Client: The site on this bacterial DUF86 domain-containing protein is mostly helical, with hydrophobic side chains lying among acidic, basic and neutral polar ones. How does a nanobody cover the greasy parts while satisfying the polar groups around them?

The target sequence: MNSKTLRVPDYLGHILQAIDRIQAYTDQASKQAFVDNAQLQDAVIRNLEIIGEASRNVQLHGPDLIAQHQDIPWSALYAMRNRISHGYWSVDLEIVWTVVQRDLPDLRVQLQSLVSQLKA

The starting nanobody: QVQLQESGGGLVQPGGSLRLSCAASGFTSSVGTMSWVRQAPGEGREWVSFIDTVVGIIYYADSVKGRFTIARDNVKNTLYLLMDSLKSDDTAVYYCAKTQIGGLDRPKIYWGQGTQVTVSS

Predicted complex (target, then binder):
């Protein structure tokens, strides 16, 4: 309803929340358990789509912030969402698992630091 | 082997115009962000403008809005910066930069060697 009231910190919050949900869903899960569980896969992929869409909104509504934080992979996050949302492409669950285990923790640290700077 | 080569710099009078070019070669993908970044003597780098092909946005710094135009020719794989109404404050080395999209790692930024723009009366 009120899309006009959402601001860049709100979109950053959406990304952080989605990362936290993925981490909670995959907590104590092995790679094999993830590969064998379609429901878990769907929940993770849905949150990766949220991350990508919110990243697009940060770029559209805060390009000055993007210019100042080129070390955050804004475009890559949305490109990942695009493939999930538009394609009948083979989802490589090994790559998804690697993103969850390796890349999302680093992204979370970067974004938490950014949000803290904006609230100051 | 990736390369960015700038050209089109030079000496120009205030109020004049220049067109900078950046030829990109050796990149496996044209997708992502290409930028013009300038550095005046003794100062840090300033992102002047960028174009992002994934989201489809164009950015201009406040200092250049209305005077500079960024454009990209995908066929020639070339980035342009049309600079109008130049001021002495625009004097700087202008660099072309491109982010390489791969995984979700921190992006690697590739830089050209720069082209000098000097605006003097």
């Amino acid at each position: 309803m009120n899309s006009k009231t959402l601001r860049v910190p709100d979109y950053l919050g959406h990304i952080l929340q989605a990362i936290d949900r993925i981490q909670a869903y995959t907590d104590q899960a092995s790679k094999q358990a993830f590969v064998d569980n379609a429901q878990l896969q769907d929940a993770v992929i849905r949150n990766l789509e949220i991350i990508g869409e919110a990243s697009r909104n940060v770029q559209l509504h805060g390009p000055d912030l993007i210019a100042q934080h080129q070390d955050i992979p804004w475009s890559a996050l949305y490109a990942m969402r695009n493939r999930i949302s538009h394609g009948y492409w083979s989802v490589d669950l090994e790559i998804v698992w690697t993103v969850v285990q390796r890349d999302l923790p680093d992204l979370r640290v970067q974004l938490q630091s950014l949000v803290s700077q904006l609230k100051a | 082997q990736v390369q960015l080569q700038e050209s089109g710099g030079g000496l120009v009078q205030p109020g004049g115009s220049l067109r900078l070019s950046c030829a990109a070669s050796g990149f496996t993908s044209s997708v992502g962000t290409m930028s013009w970044v300038r550095q005046a003597p003794g100062e840090g780098r300033e992102w002047v403008s960028f174009i992002d092909t994934v989201v489809g946005i164009i950015y201009y710094a406040d200092s250049v809005k209305g005077r500079f135009t960024i454009a990209r020719d995908n066929v020639k794989n070339t980035l342009y910066l049309l600079m109008d109404s130049l001021k002495s404050d625009d004097t700087a080395v202008y660099y072309c930069a491109k982010t390489q999209i791969g995984g979700l790692d921190r992006p690697k930024i590739y830089w050209g060697q720069g082209t000098q723009v000097t605006v003097s009366s």

Consultant: We can compare each mutant with the parent, meaning the best design so far. Structures and binding outcomes alike are computed, not measured. Numbering is sequential along each chain and follows no antibody scheme.

Client: In CDR3, binder D105 forms a salt bridge with target R102 but lies near the like charge of target D103. How does D105R stack up against the starting design?

Consultant: Far ahead in predicted binding, so it becomes the parent. R105 rests against target R102 despite their shared charge, and binder I101 gains contact with target P73. Removing an acid from beside target D103 may matter more than losing the bridge.

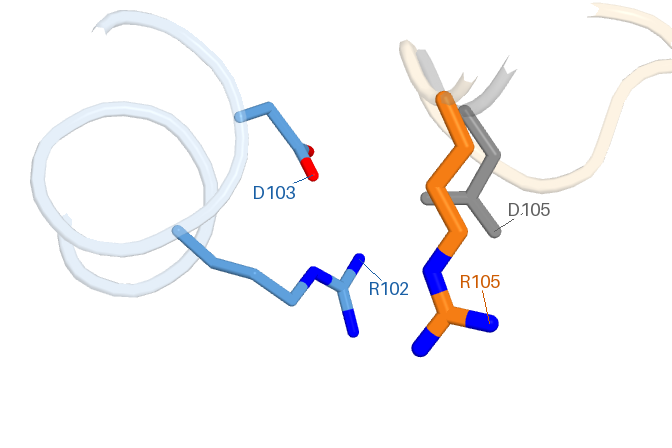
D105R beside target R102 and D103, with the old side chain gray, the new one orange and target residues blue. Only one of the repeated predictions is pictured each time, with dashes for its possible hydrogen bonds; the description keeps to bonds found in a majority of the models.

Client: In CDR2, binder D52 hydrogen-bonds to target S75, and binder V55 touches target R56, Q59 and Y78. Does a D52N and V55T mutant hold on as well as the parent?

Consultant: No, it is predicted to hold on far less well. It has no reliable modelled placement, so there are no new contacts to interpret, and neither substitution can take the blame alone.

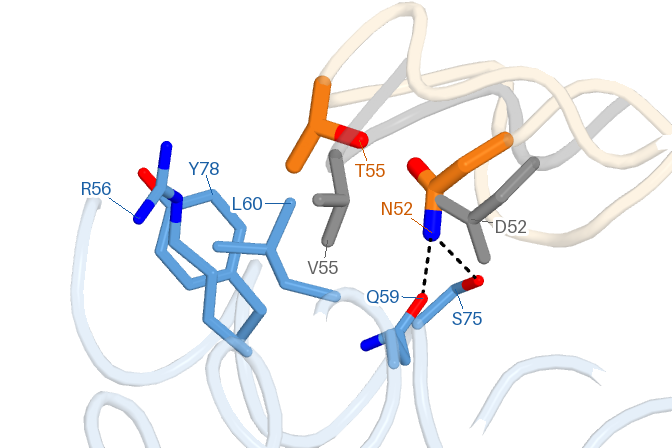
D52N and V55T with target R56, Q59, L60, S75 and Y78.

Client: Binder G32 in CDR1 grazes target S75, while F50 in CDR2 lies against target I66 and A67. Any binding benefit from G32L with F50Y?

Consultant: None, the pair is a large predicted liability. L32 meets target S75, and Y50 keeps the ring's contacts while hydrogen-bonding to the backbone of target P63. However, binder V31 loses target S75 and A76, and binder T33 loses its packing against target Q70. Leucine may push CDR1 out of place, though this pair doesn't isolate it.

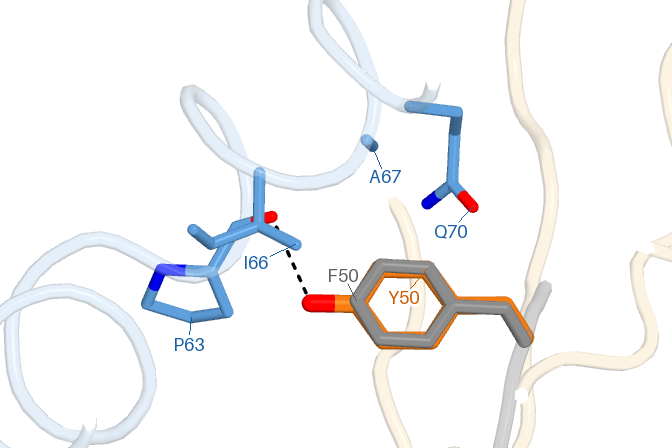
F50Y with target P63, I66, A67 and Q70.

Client: Binder V54 in CDR2 contacts target S75 and A79. How should V54Q rank against the parent?

Consultant: Far below it in predicted binding. Q54 keeps only target A79, and binder V31, V55 and I101 lose target A76, R56 and P73, respectively. A polar amide may be costly here, shedding water without finding a hydrogen-bond partner.

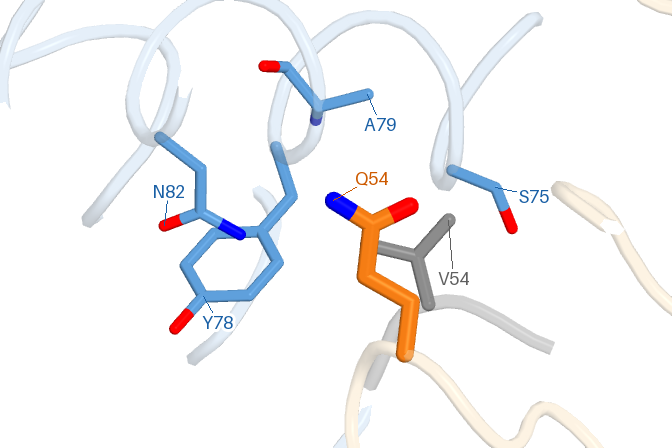
V54Q with target S75, Y78, A79 and N82.

Client: Binder I57 in CDR2 sits against target Q59 and L60, and T99 in CDR3 just brushes target Q70. Is I57L with T99A worth it?

Consultant: Probably not, as binding is predicted to fall. L57 retains target Q59 but loses L60, while A99 still only brushes Q70. Binder V31 loses target S75 and A76, and binder T33 loses its hydrogen bond to target Q70. Either substitution might be shifting how the loops sit.

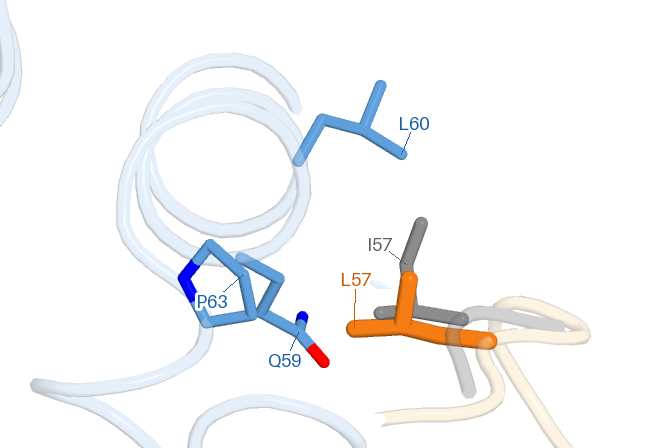
I57L with target Q59, L60 and P63.

Client: Binder T33 in CDR1 touches and hydrogen-bonds to target Q70, and binder F50 covers target I66 and A67. How does T33S with F50I compare with the parent?

Consultant: Far behind it, by prediction, and the modelled complex is too uncertain to give contacts. Both side chains shrink, which could remove support from this patch, but their effects can't be separated.

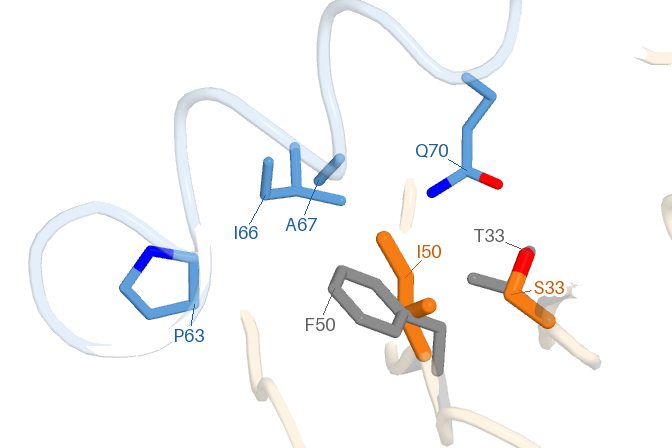
T33S and F50I laid onto the parent's pose, with target P63, I66, A67 and Q70.

Client: Binder G102 in CDR3 makes no consistent contact with the target. Does the G102E mutant still hold on as well?

Consultant: Yes, and far better in the prediction, so it becomes the parent, with D105R retained. Binder E102 forms a salt bridge with target R102. Backbone hydrogen bonds also appear from binder G32 to target S75 and from binder L104 to target D103. The new charge pair plausibly helps seat the wider interface.

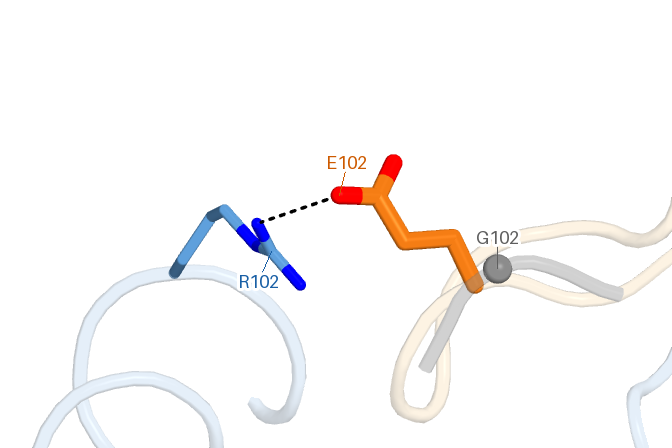
Binder G102E with target R102.

Client: Binder V55 contacts target R56, Q59 and Y78, and I101 in CDR3 leans on target P73 and A76. Any benefit from V55T with I101S?

Consultant: Yes, a predicted benefit, and both pass into the new parent. T55 keeps target R56 and Y78 and hydrogen-bonds to Q59, while S101 only skims P73 and A76. Packing against target Q70 passes from binder T33 to T99, and binder R105 gains target D103.

Threonine offers valine's shape with a hydroxyl, which may suit this polar spot, though neither substitution is isolated. Since T55 is accommodated here, suspicion for the earlier D52N and V55T loss leans toward D52N.

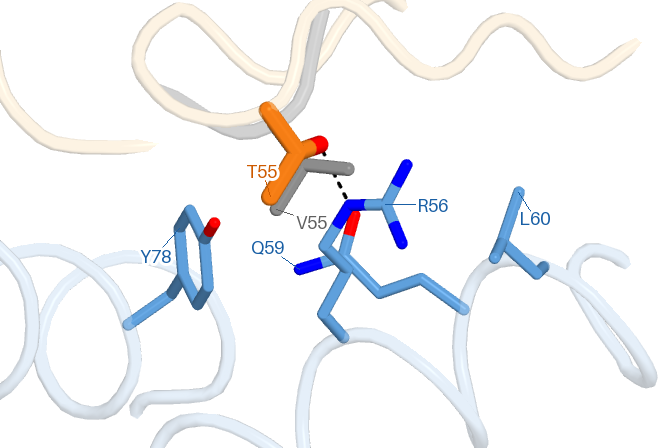
V55T with target R56, Q59, L60 and Y78.

Client: Binder I57 still touches target Q59 and L60. Where does I57F rank?

Consultant: About level with the parent in predicted binding, so I57 stays. F57 keeps both contacts and reaches target P63. Gains elsewhere, including a hydrogen bond from binder Y59 to target D64, come with losses, including binder F50's contact with target P63. The larger ring seems to trade one contact for another.

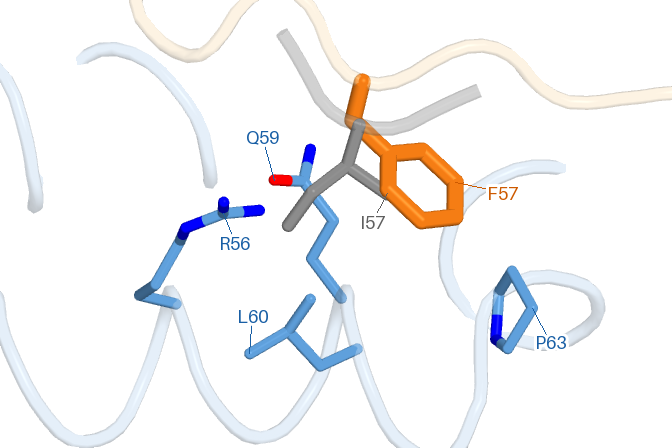
I57F with target R56, Q59, L60 and P63.

Client: Binder R105 lies against target R102 and D103, close to the former's positive charge. Is going back with R105D worth it?

Consultant: Probably not, since weaker binding is expected. D105 sits near the negative charge of target D103. Binder E102 loses its salt bridge, binder L104 its backbone hydrogen bond, and binder T55 its contact with target R56. Repulsion between acids may unsettle CDR3.

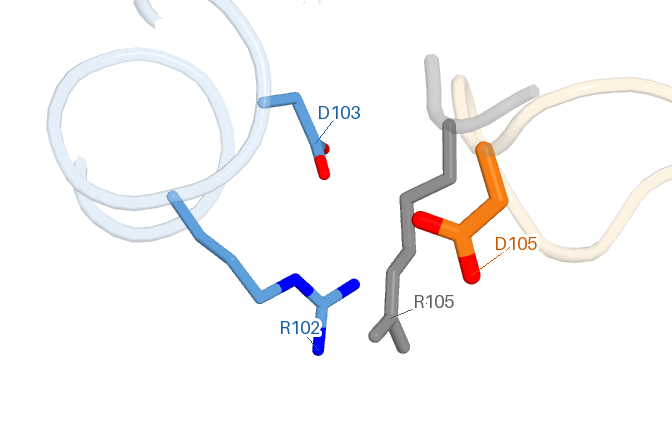
R105D with target R102 and D103.

Client: How does R105E stack up, putting a longer acid where the arginine meets target R102 and D103?

Consultant: Behind the parent in predicted binding. E105 forms a salt bridge with target R102, but binder E102 loses its own, and binder V31 and T55 lose target A79 and R56, respectively. The two glutamates may compete for one partner.

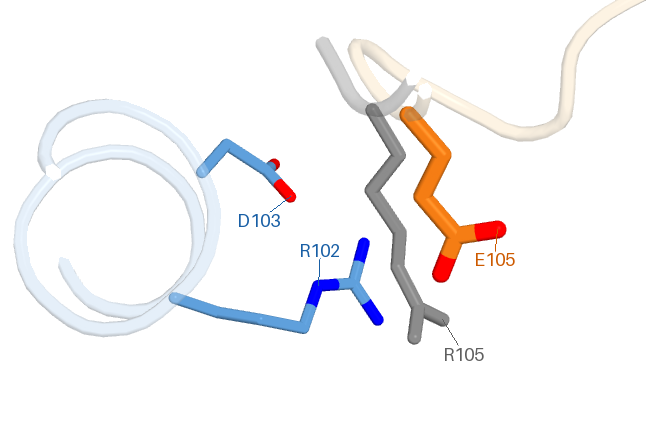
R105E with target R102 and D103.

Client: R105W replaces that same arginine, beside target R102 and D103, with an uncharged ring system. Does it hold on as well?

Consultant: No, it is predicted to hold on less well. W105 touches target R102 and D106, while binder R106 gains packing against target D106 but loses its salt bridge to target D71. Bulk alone seems insufficient. Arginine's advantage may be a positive charge near the target's acids.

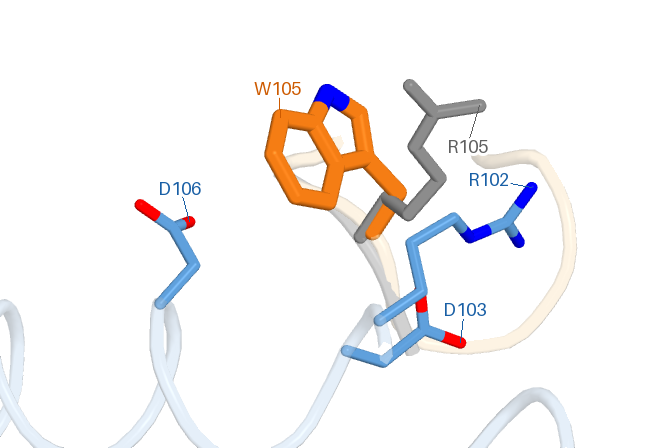
R105W with target R102, D103 and D106.

Client: In this parent, binder V54 touches target Y78 and A79. Any benefit from V54L?

Consultant: No real benefit or harm is predicted, so valine stays. L54 touches the same pair, while some contacts elsewhere disappear, including binder G32's backbone hydrogen bond to target S75. There appears to be room for a larger nonpolar group, but no reward.

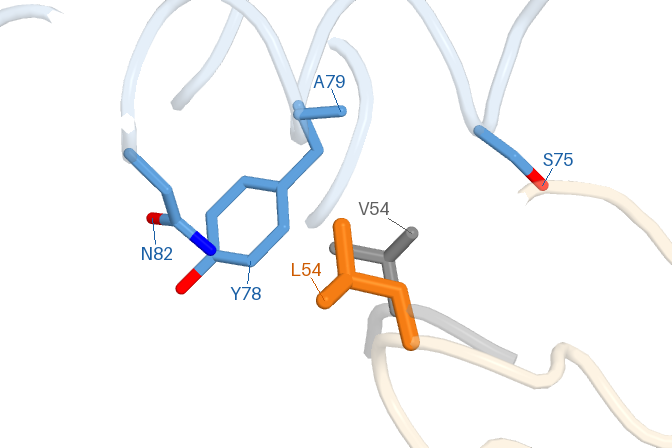
V54L with target S75, Y78, A79 and N82.

Client: Binder F50 now rests on target P63, I66 and A67. How should F50Y alone be ranked?

Consultant: Roughly level with the parent in predicted binding, and it isn't carried forward. Y50 keeps those contacts and hydrogen-bonds to the backbone of target P63, perhaps just repaying the cost of taking its hydroxyl out of water. This points to G32L as the likelier problem in the earlier pair, although the parent differs.

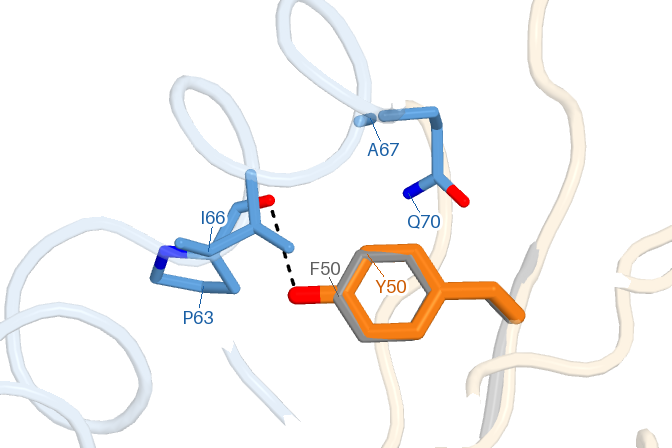
F50Y with target P63, I66, A67 and Q70.

Client: V54A shortens the binder side chain that meets target Y78 and A79. Worth it?

Consultant: Not for binding, where little change is expected, so the parent stands. A54 keeps target A79 but not Y78. Binder V31 loses target A76, and binder T33 exchanges its hydrogen bond to target Q70 for packing. With alanine and leucine both tolerated, glutamine's penalty in an earlier parent more likely reflects polarity than size.

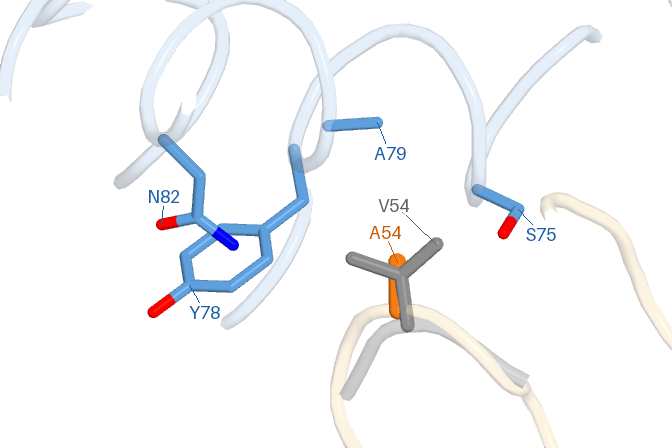
V54A with target S75, Y78, A79 and N82.

Client: Which design comes out best overall?

Consultant: The one carrying V55T, I101S, G102E and D105R. It is predicted to bind far better than the start, with a confidently modelled interface.

Its sequence: QVQLQESGGGLVQPGGSLRLSCAASGFTSSVGTMSWVRQAPGEGREWVSFIDTVTGIIYYADSVKGRFTIARDNVKNTLYLLMDSLKSDDTAVYYCAKTQSEGLRRPKIYWGQGTQVTVSS

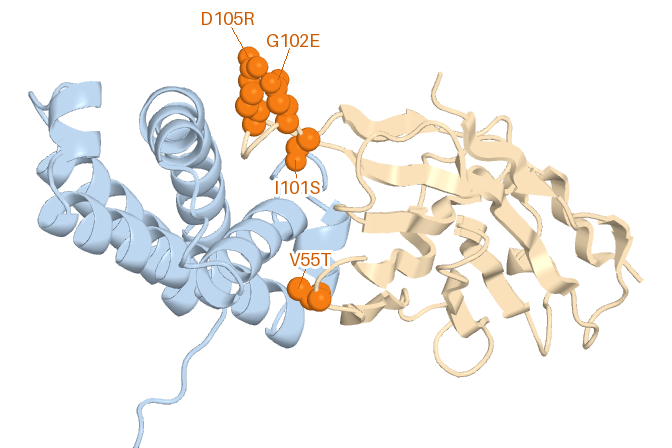
The whole final complex, with the target pale blue, the binder pale orange and side chains that differ from the start as orange spheres.

Client: So what does this target want from a binder?

Consultant: In CDR3, the predictions most clearly favor glutamate at binder 102, paired with target R102, and arginine at binder 105. Binder L104 covers target A76, L77, M80 and V99, binder R106 bridges to target D71 and D106, and binder W47, Y59 and P107 add packing, though no substitution tests those roles.

In CDR2, they favor an aromatic ring at 50, a nonpolar side chain at 54, and isoleucine or phenylalanine at 57. Support for binder G32, T33, D52, T55 and S101 is less certain, because it comes from paired substitutions.

They argue against acids or tryptophan at binder 105, glutamine at 54 and probably bulk at 32. An added hydrogen bond or salt bridge guarantees no predicted gain, so weigh each against what its neighbors lose.